# Nanobody mutations against a Bacteroidota signal transducing protein

The surface this nanobody covers is a stretch of helix and nearby loops on a signal transducing protein from Bacteroidota, mixing acidic, basic and hydrophobic side chains. Every structure and binding outcome here is a computed prediction, and none comes from an experiment.

Target sequence: MRDWQSVFKDNREYRALIVKEVLEDLDMQPVIVNKKVSAYGFGNFEIFVAPDQVIRAIKIIKEEIKFE

Starting nanobody: QVQLQESGGGLVQAGGSLRLSCAASGHTSSISRMGWFRQAPGKEREFVGAIRWSSGSTSYADSVKDRFTISRDNAKNTVYLEMNNLKPEDTAVYYCAALERVGGSPSGTLYYIYWGQGTQVTVSS

Residues are numbered sequentially along each chain, not by an antibody scheme. Each design mutates the parent, meaning the best binder so far, and is compared with it.

## Design 1

The starting nanobody has no reliable pose on the target, so its CDR3 residue Ile113 has no known partners. Is it a worse binder after Ile113 to Arg?

Result: Yes, it is predicted to bind worse. The pose remains uncertain, so contacts cannot explain why.

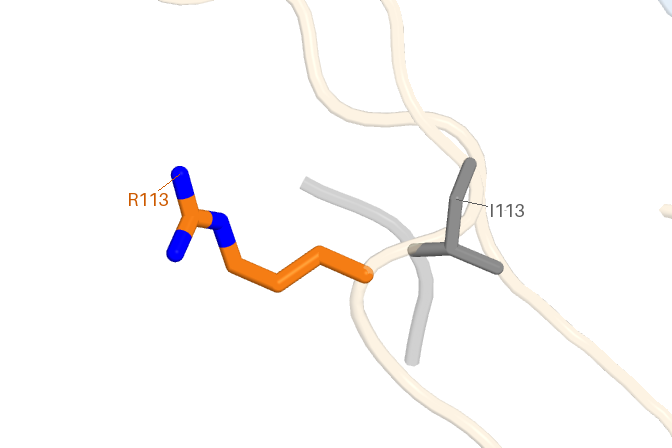
Ile113 to Arg, with the old binder laid onto the new pose, the old side chain gray and the new one orange; target residues, blue in these close-ups, are too distant to appear. The close-ups each come from a single predicted structure, whose polar contacts are dashed; a bond that most other predictions lack is treated as absent in the text.

## Design 2

Ser32 in CDR1 also has no assignable contacts. How does Ser32 to Asn affect affinity?

Result: Predicted affinity shows no discernible change. This swap of small polar residues leaves the binder without a settled pose, and is not kept.

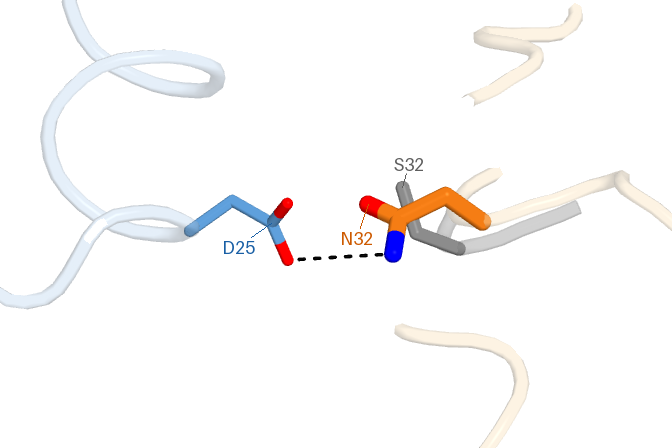
Ser32 to Asn, with target Asp25.

## Design 3

Tyr111 to Phe removes a hydroxyl from a CDR3 residue whose partners are unknown. Is the variant a stronger or weaker candidate?

Result: Neither; it seems equivalent in the prediction, and Tyr stays. With both poses uncertain, this says little about the hydroxyl.

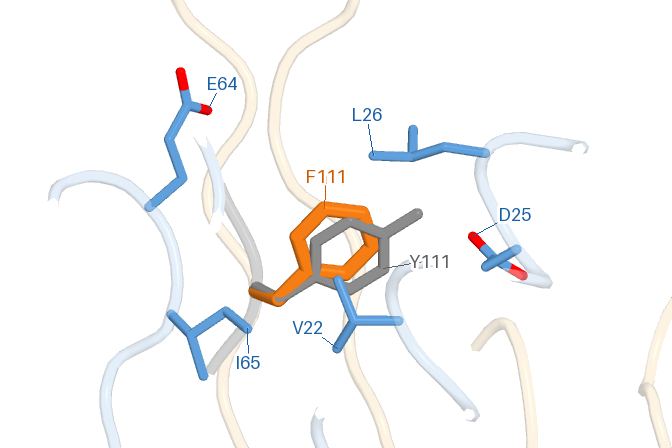
Tyr111 to Phe, with target Val22, Asp25, Leu26, Glu64 and Ile65.

## Design 4

Thr109 to Arg puts a long, positive side chain at a CDR3 position with no established contacts. Does it cost any binding?

Result: No, it gains predicted binding and becomes the parent. A credible pose appears, with Arg109 lying against target Leu26 and Glu64 and forming a salt bridge to the latter. This probably anchors the loop, despite the nearby positive charge of target Arg56.

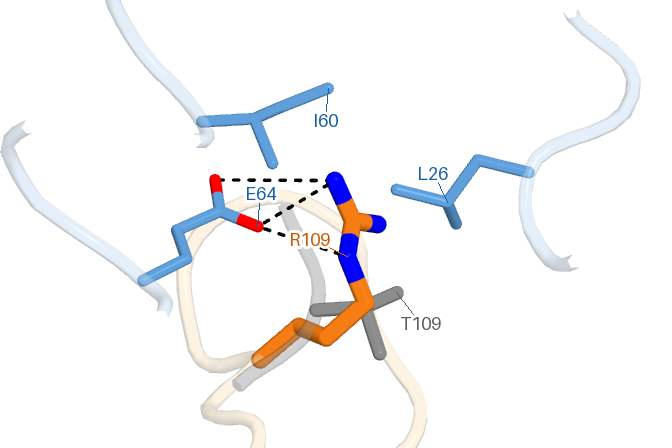
Thr109 to Arg, with target Leu26, Ile60 and Glu64.

## Design 5

Leu99 in CDR3 rests against target Glu21 and Val22. Does Leu99 to Phe sacrifice binding strength?

Result: Yes, predicted strength falls, and the pose becomes uncertain. The rigid ring may be too bulky for this spot on the helix.

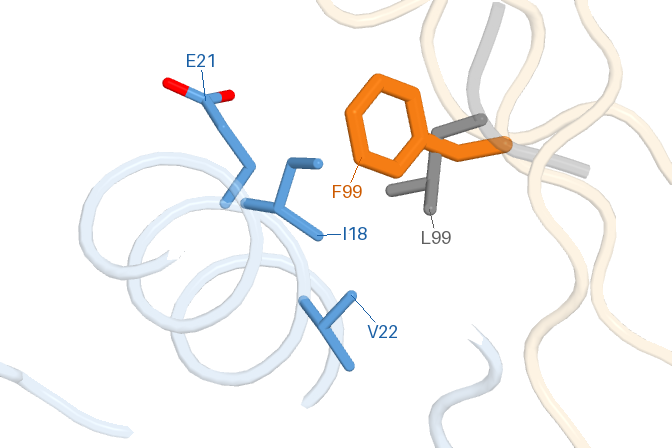
Leu99 to Phe, with target Ile18, Glu21 and Val22.

## Design 6

Binder Arg109 touches target Leu26 and pairs with Glu64. Is the binder worse than the parent after Arg109 to Lys?

Result: Yes, it is expected to bind worse, with no dependable pose. Charge alone appears insufficient; arginine's reach and flat, hydrogen-bonding guanidinium group may matter.

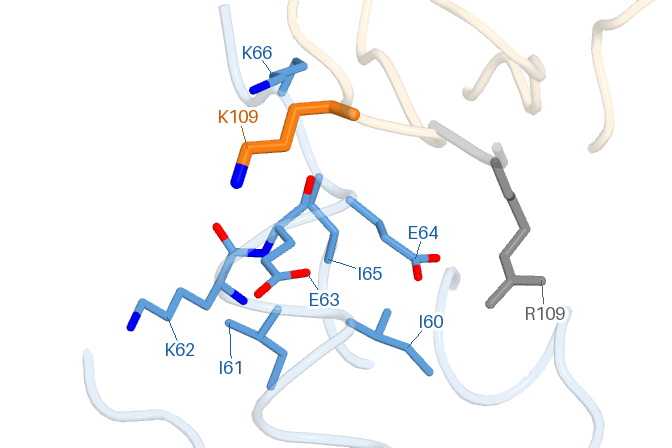
Arg109 to Lys, laid onto the parent's pose, with target residues Ile60 through Lys66.

## Design 7

Ser32 in CDR1 grazes target Asp25. Arg52 in CDR2 forms salt bridges with target Glu21 and Glu24, close to the like-charged Lys20. How do Ser32 to Asp and Arg52 to Asn together affect affinity?

Result: Predicted affinity drops sharply, and no clear pose remains. Adding a negative charge and removing a positive one beside an acidic helix plausibly causes repulsion, though this design cannot separate the two effects.

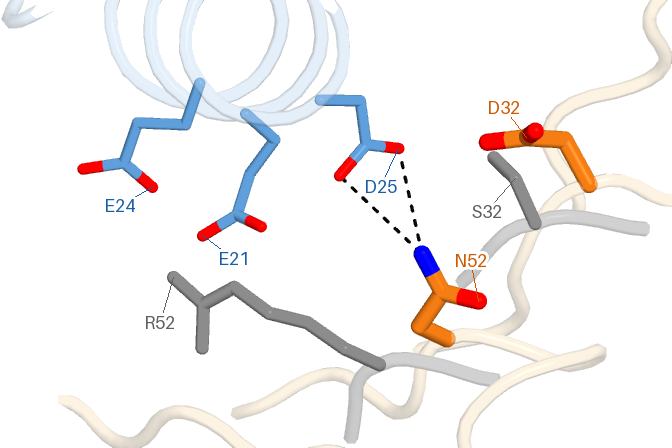
Ser32 to Asp and Arg52 to Asn, with target Glu21, Glu24 and Asp25.

## Design 8

Arg109 to Val puts a short hydrophobic side chain in place of the one meeting target Leu26 and Glu64. Is the variant stronger or weaker?

Result: Weaker, the prediction suggests, and its placement is unresolved. Valine cannot form the salt bridge and is probably too short to reproduce the packing.

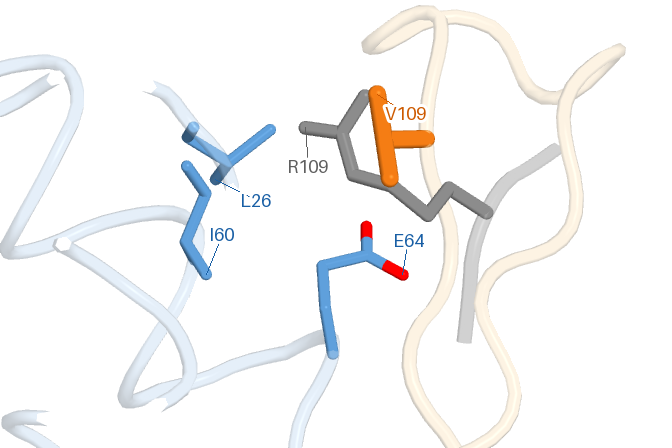
Arg109 to Val, with target Leu26, Ile60 and Glu64.

## Design 9

In the parent, Tyr111 packs against target Val22, Asp25 and Leu26 and hydrogen-bonds to Asp25. Its backbone also hydrogen-bonds to the backbone of target Glu64 and Lys66. Does Tyr111 to Leu cost any binding?

Result: Yes, much predicted binding is lost, along with the defined pose. Leucine is hydrophobic but probably cannot fill the ring's space, and its side chain offers no hydrogen bond.

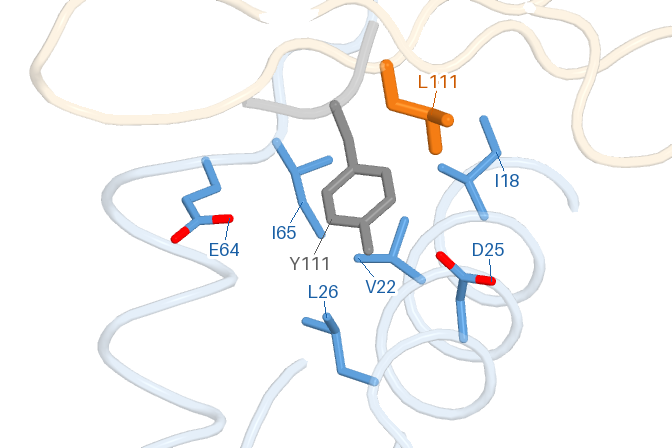
Tyr111 to Leu, with target Ile18, Val22, Asp25, Leu26, Glu64 and Ile65.

## Design 10

Binder Arg52 pairs with target Glu21 and Glu24, near Lys20. Does Arg52 to Asn alone sacrifice binding strength?

Result: No, predicted strength is preserved, though the parent stays. Asn52 makes no lasting target contact, so the salt bridges seem dispensable, perhaps because repulsion from Lys20 offsets them. This implicates binder Asp32 in design 7, alone or in combination with Asn52.

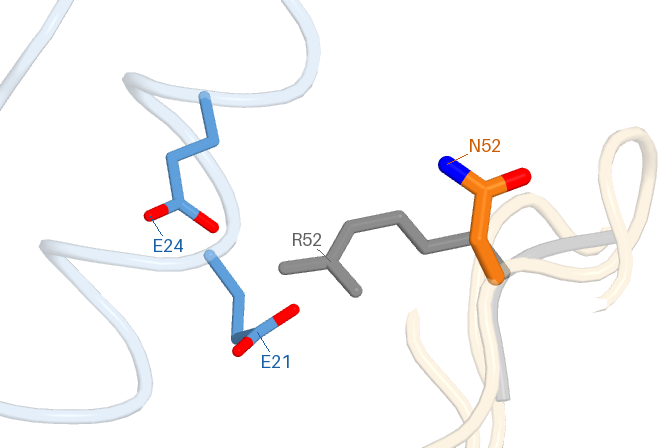
Arg52 to Asn, with target Glu21 and Glu24.

## Design 11

Arg109 to Pro replaces the binder's contact with target Leu26 and Glu64 with a small, rigid ring. Is this binder worse than the parent?

Result: Yes, modelled binding is worse and the pose is in doubt. Proline may constrain the loop, but like Thr, Lys and Val it lacks the guanidinium group, the likelier common explanation.

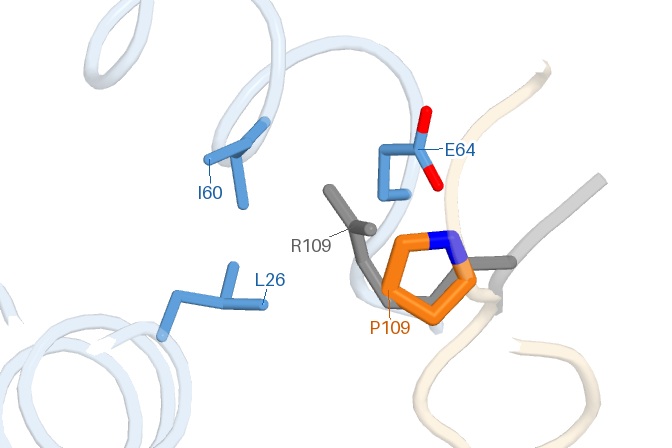
Arg109 to Pro, with target Leu26, Ile60 and Glu64.

## Design 12

Binder Tyr111 lies against target Val22, Asp25 and Leu26. How does Tyr111 to Arg affect affinity?

Result: Computed affinity decreases greatly, leaving no trustworthy pose. Although arginine could in principle pair with Asp25, this partly hydrophobic site appears to prefer an aromatic ring, consistent with the Leu and Phe variants.

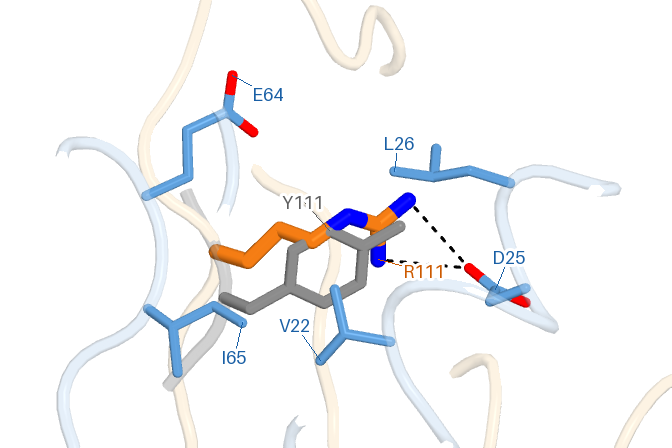
Tyr111 to Arg, with target Val22, Asp25, Leu26, Glu64 and Ile65.

## Design 13

Arg33 in CDR1 lies against target Glu21 and Asp25, forming salt bridges with both. Does Arg33 to Asp make a stronger or weaker candidate?

Result: Weaker, by prediction, with no firm pose. The new carboxylate is probably repelled by the target's acidic side chains.

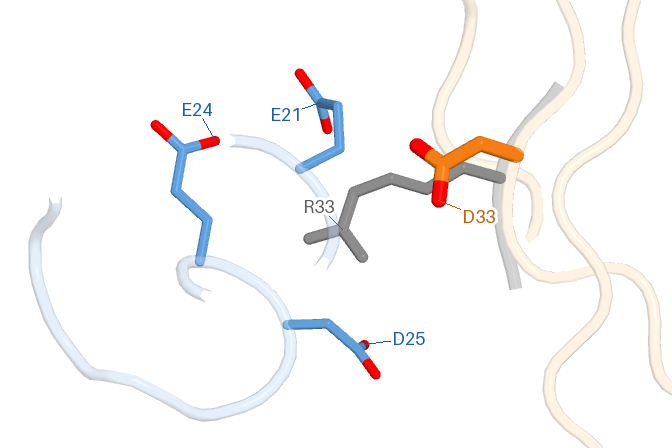
Arg33 to Asp, with target Glu21, Glu24 and Asp25.

## Design 14

Binder Arg52 pairs with target Glu21 and Glu24, while Arg101 in CDR3 pairs with target Asp25. Do Arg52 to Leu and Arg101 to Phe together cost any binding?

Result: Yes, the predicted loss is large, and the pose becomes unreliable. Two hydrophobic groups probably suit this charged patch poorly. The tolerance for Asn52 casts suspicion on losing Arg101, but neither mutation is tested alone.

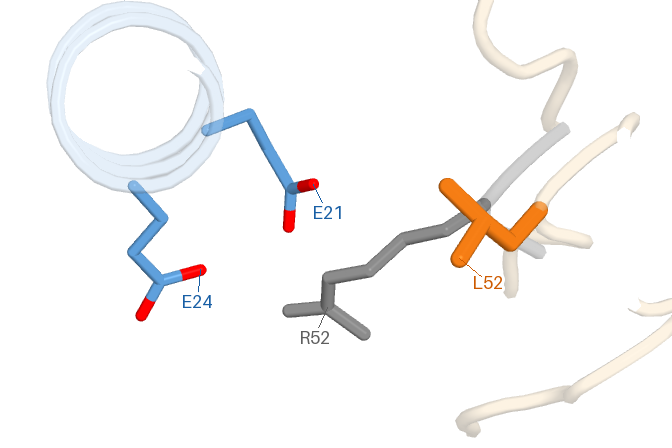
Arg52 to Leu, with target Glu21 and Glu24.

## Design 15

Tyr112 in CDR3 leans on target Lys66. Does Tyr112 to Glu sacrifice binding strength?

Result: Yes, expected strength is lower, and the binder has no secure placement. Glutamate could attract lysine, but it gives up the ring's packing surface and may be repelled by target Glu68.

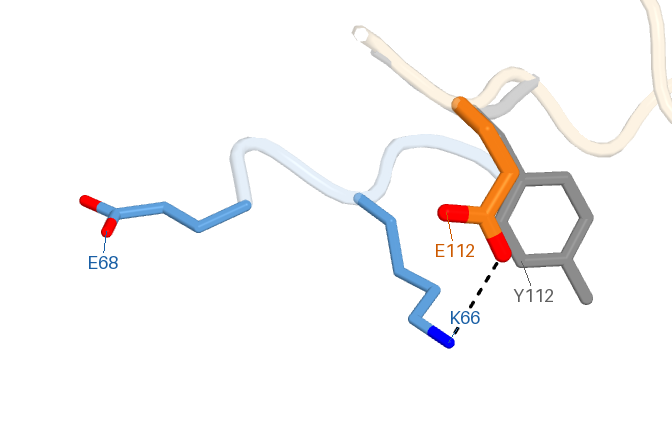
Tyr112 to Glu, with target Lys66 and Glu68.

## Design 16

Binder Arg33 forms salt bridges with target Glu21 and Asp25. Is the binder worse than the parent after Arg33 to Ser?

Result: No, it is predicted to bind better, and becomes the parent, carrying Ser33 and Arg109. Ser33 touches target Glu21 and hydrogen-bonds to it, while framework Arg45 loses contact with target Tyr14. A small, neutral side chain may fit more easily than arginine while avoiding aspartate's repulsion.

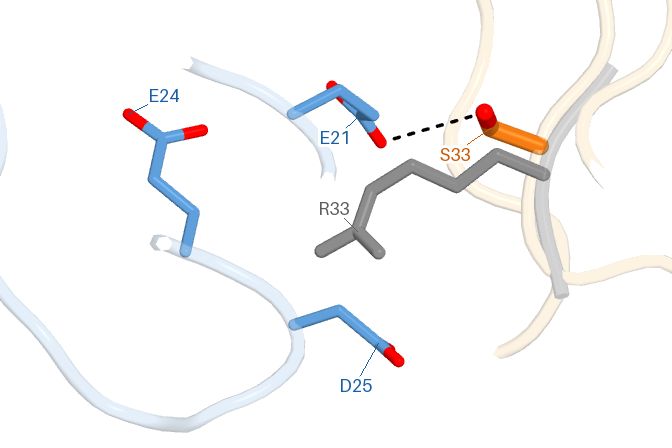
Arg33 to Ser, with target Glu21, Glu24 and Asp25.

## Design 17

Binder Ile113 now packs against target Ile18 and Phe67, with a backbone hydrogen bond to Lys66. How does Ile113 to Gln affect affinity?

Result: Predicted affinity falls steeply, and the pose is no longer clear. This hydrophobic patch probably disfavors polar side chains, which would also fit the result with Arg in design 1.

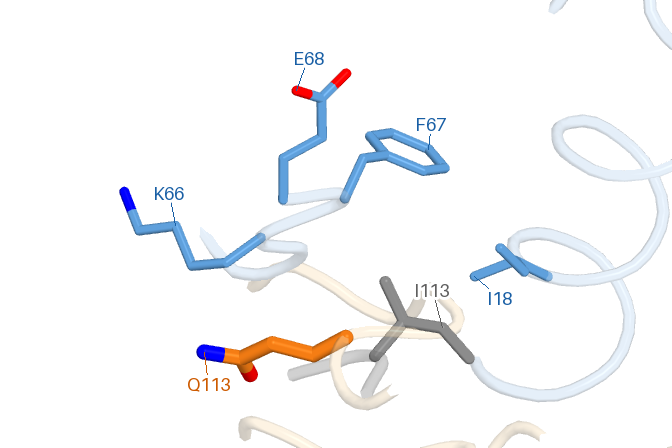
Ile113 to Gln, laid onto the parent's pose, with target Ile18, Lys66, Phe67 and Glu68.

## Design 18

Binder Ser32 only brushes target Asp25, and Leu110 in CDR3 rests on target Glu64. Do Ser32 to Val and Leu110 to Lys together make a stronger or weaker candidate?

Result: Far stronger, according to the prediction, and both are kept. Val32 packs against target Asp25, and Lys110 against target Glu64 and Lys66.

Elsewhere, binder Phe37 gains contact with target Leu17, binder Glu44 forms a salt bridge with target Lys36, and Arg109 gains packing against target Glu64. Ser33 loses its packing against target Glu21 but keeps the hydrogen bond, and Ile113 loses its backbone bond to target Lys66. Fuller packing and an added positive charge near acidic residues may both help, but neither mutation can be credited alone.

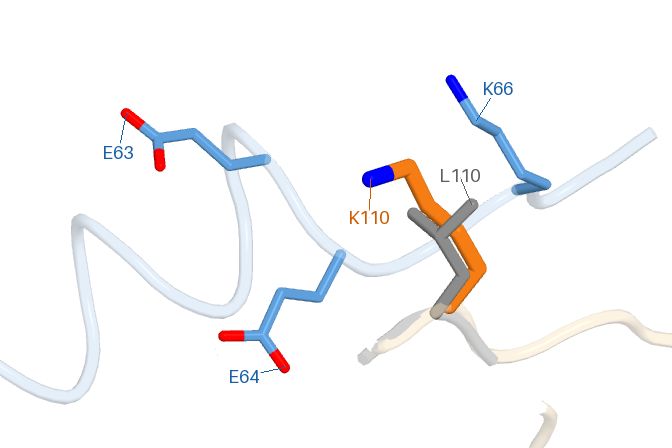
Leu110 to Lys, with target Glu63, Glu64 and Lys66.

## What this target wants from a binder

Design 18 is the best overall, with a confidently modelled interface and far better predicted binding than the start. It carries Ser32 to Val, Arg33 to Ser, Thr109 to Arg and Leu110 to Lys.

Final nanobody: QVQLQESGGGLVQAGGSLRLSCAASGHTSSIVSMGWFRQAPGKEREFVGAIRWSSGSTSYADSVKDRFTISRDNAKNTVYLEMNNLKPEDTAVYYCAALERVGGSPSGRKYYIYWGQGTQVTVSS

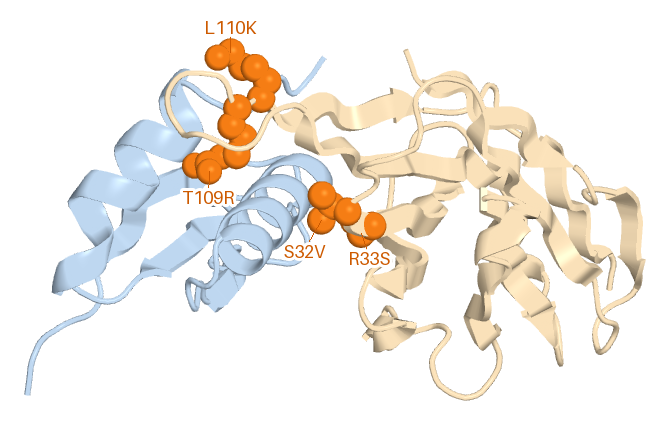
The final complex, with the target pale blue, the binder pale orange and the side chains that differ from the start as orange spheres.

The predictions favor an interface carried by CDR3. They prefer arginine at 109 for target Leu26 and Glu64, and an aromatic ring at 111 against target Val22, Asp25 and Leu26. Tyr112 suits target Lys66, hydrophobic Ile113 suits target Ile18 and Phe67, and leucine fits position 99 better than phenylalanine. Framework Phe37, Phe47 and Trp115 cover target Tyr14 and Leu17, though none is mutated here.

Facing target Glu21, Glu24 and Asp25, the predictions favor small, neutral Ser33 and, less certainly, keeping Arg101, while Arg52 can give way to Asn. Val32 and Lys110 are supported only as a pair. The changes to avoid in these models are acidic residues at 33, 112 and probably 32, polar residues at 113, losing the ring at 111, and making both 52 and 101 hydrophobic.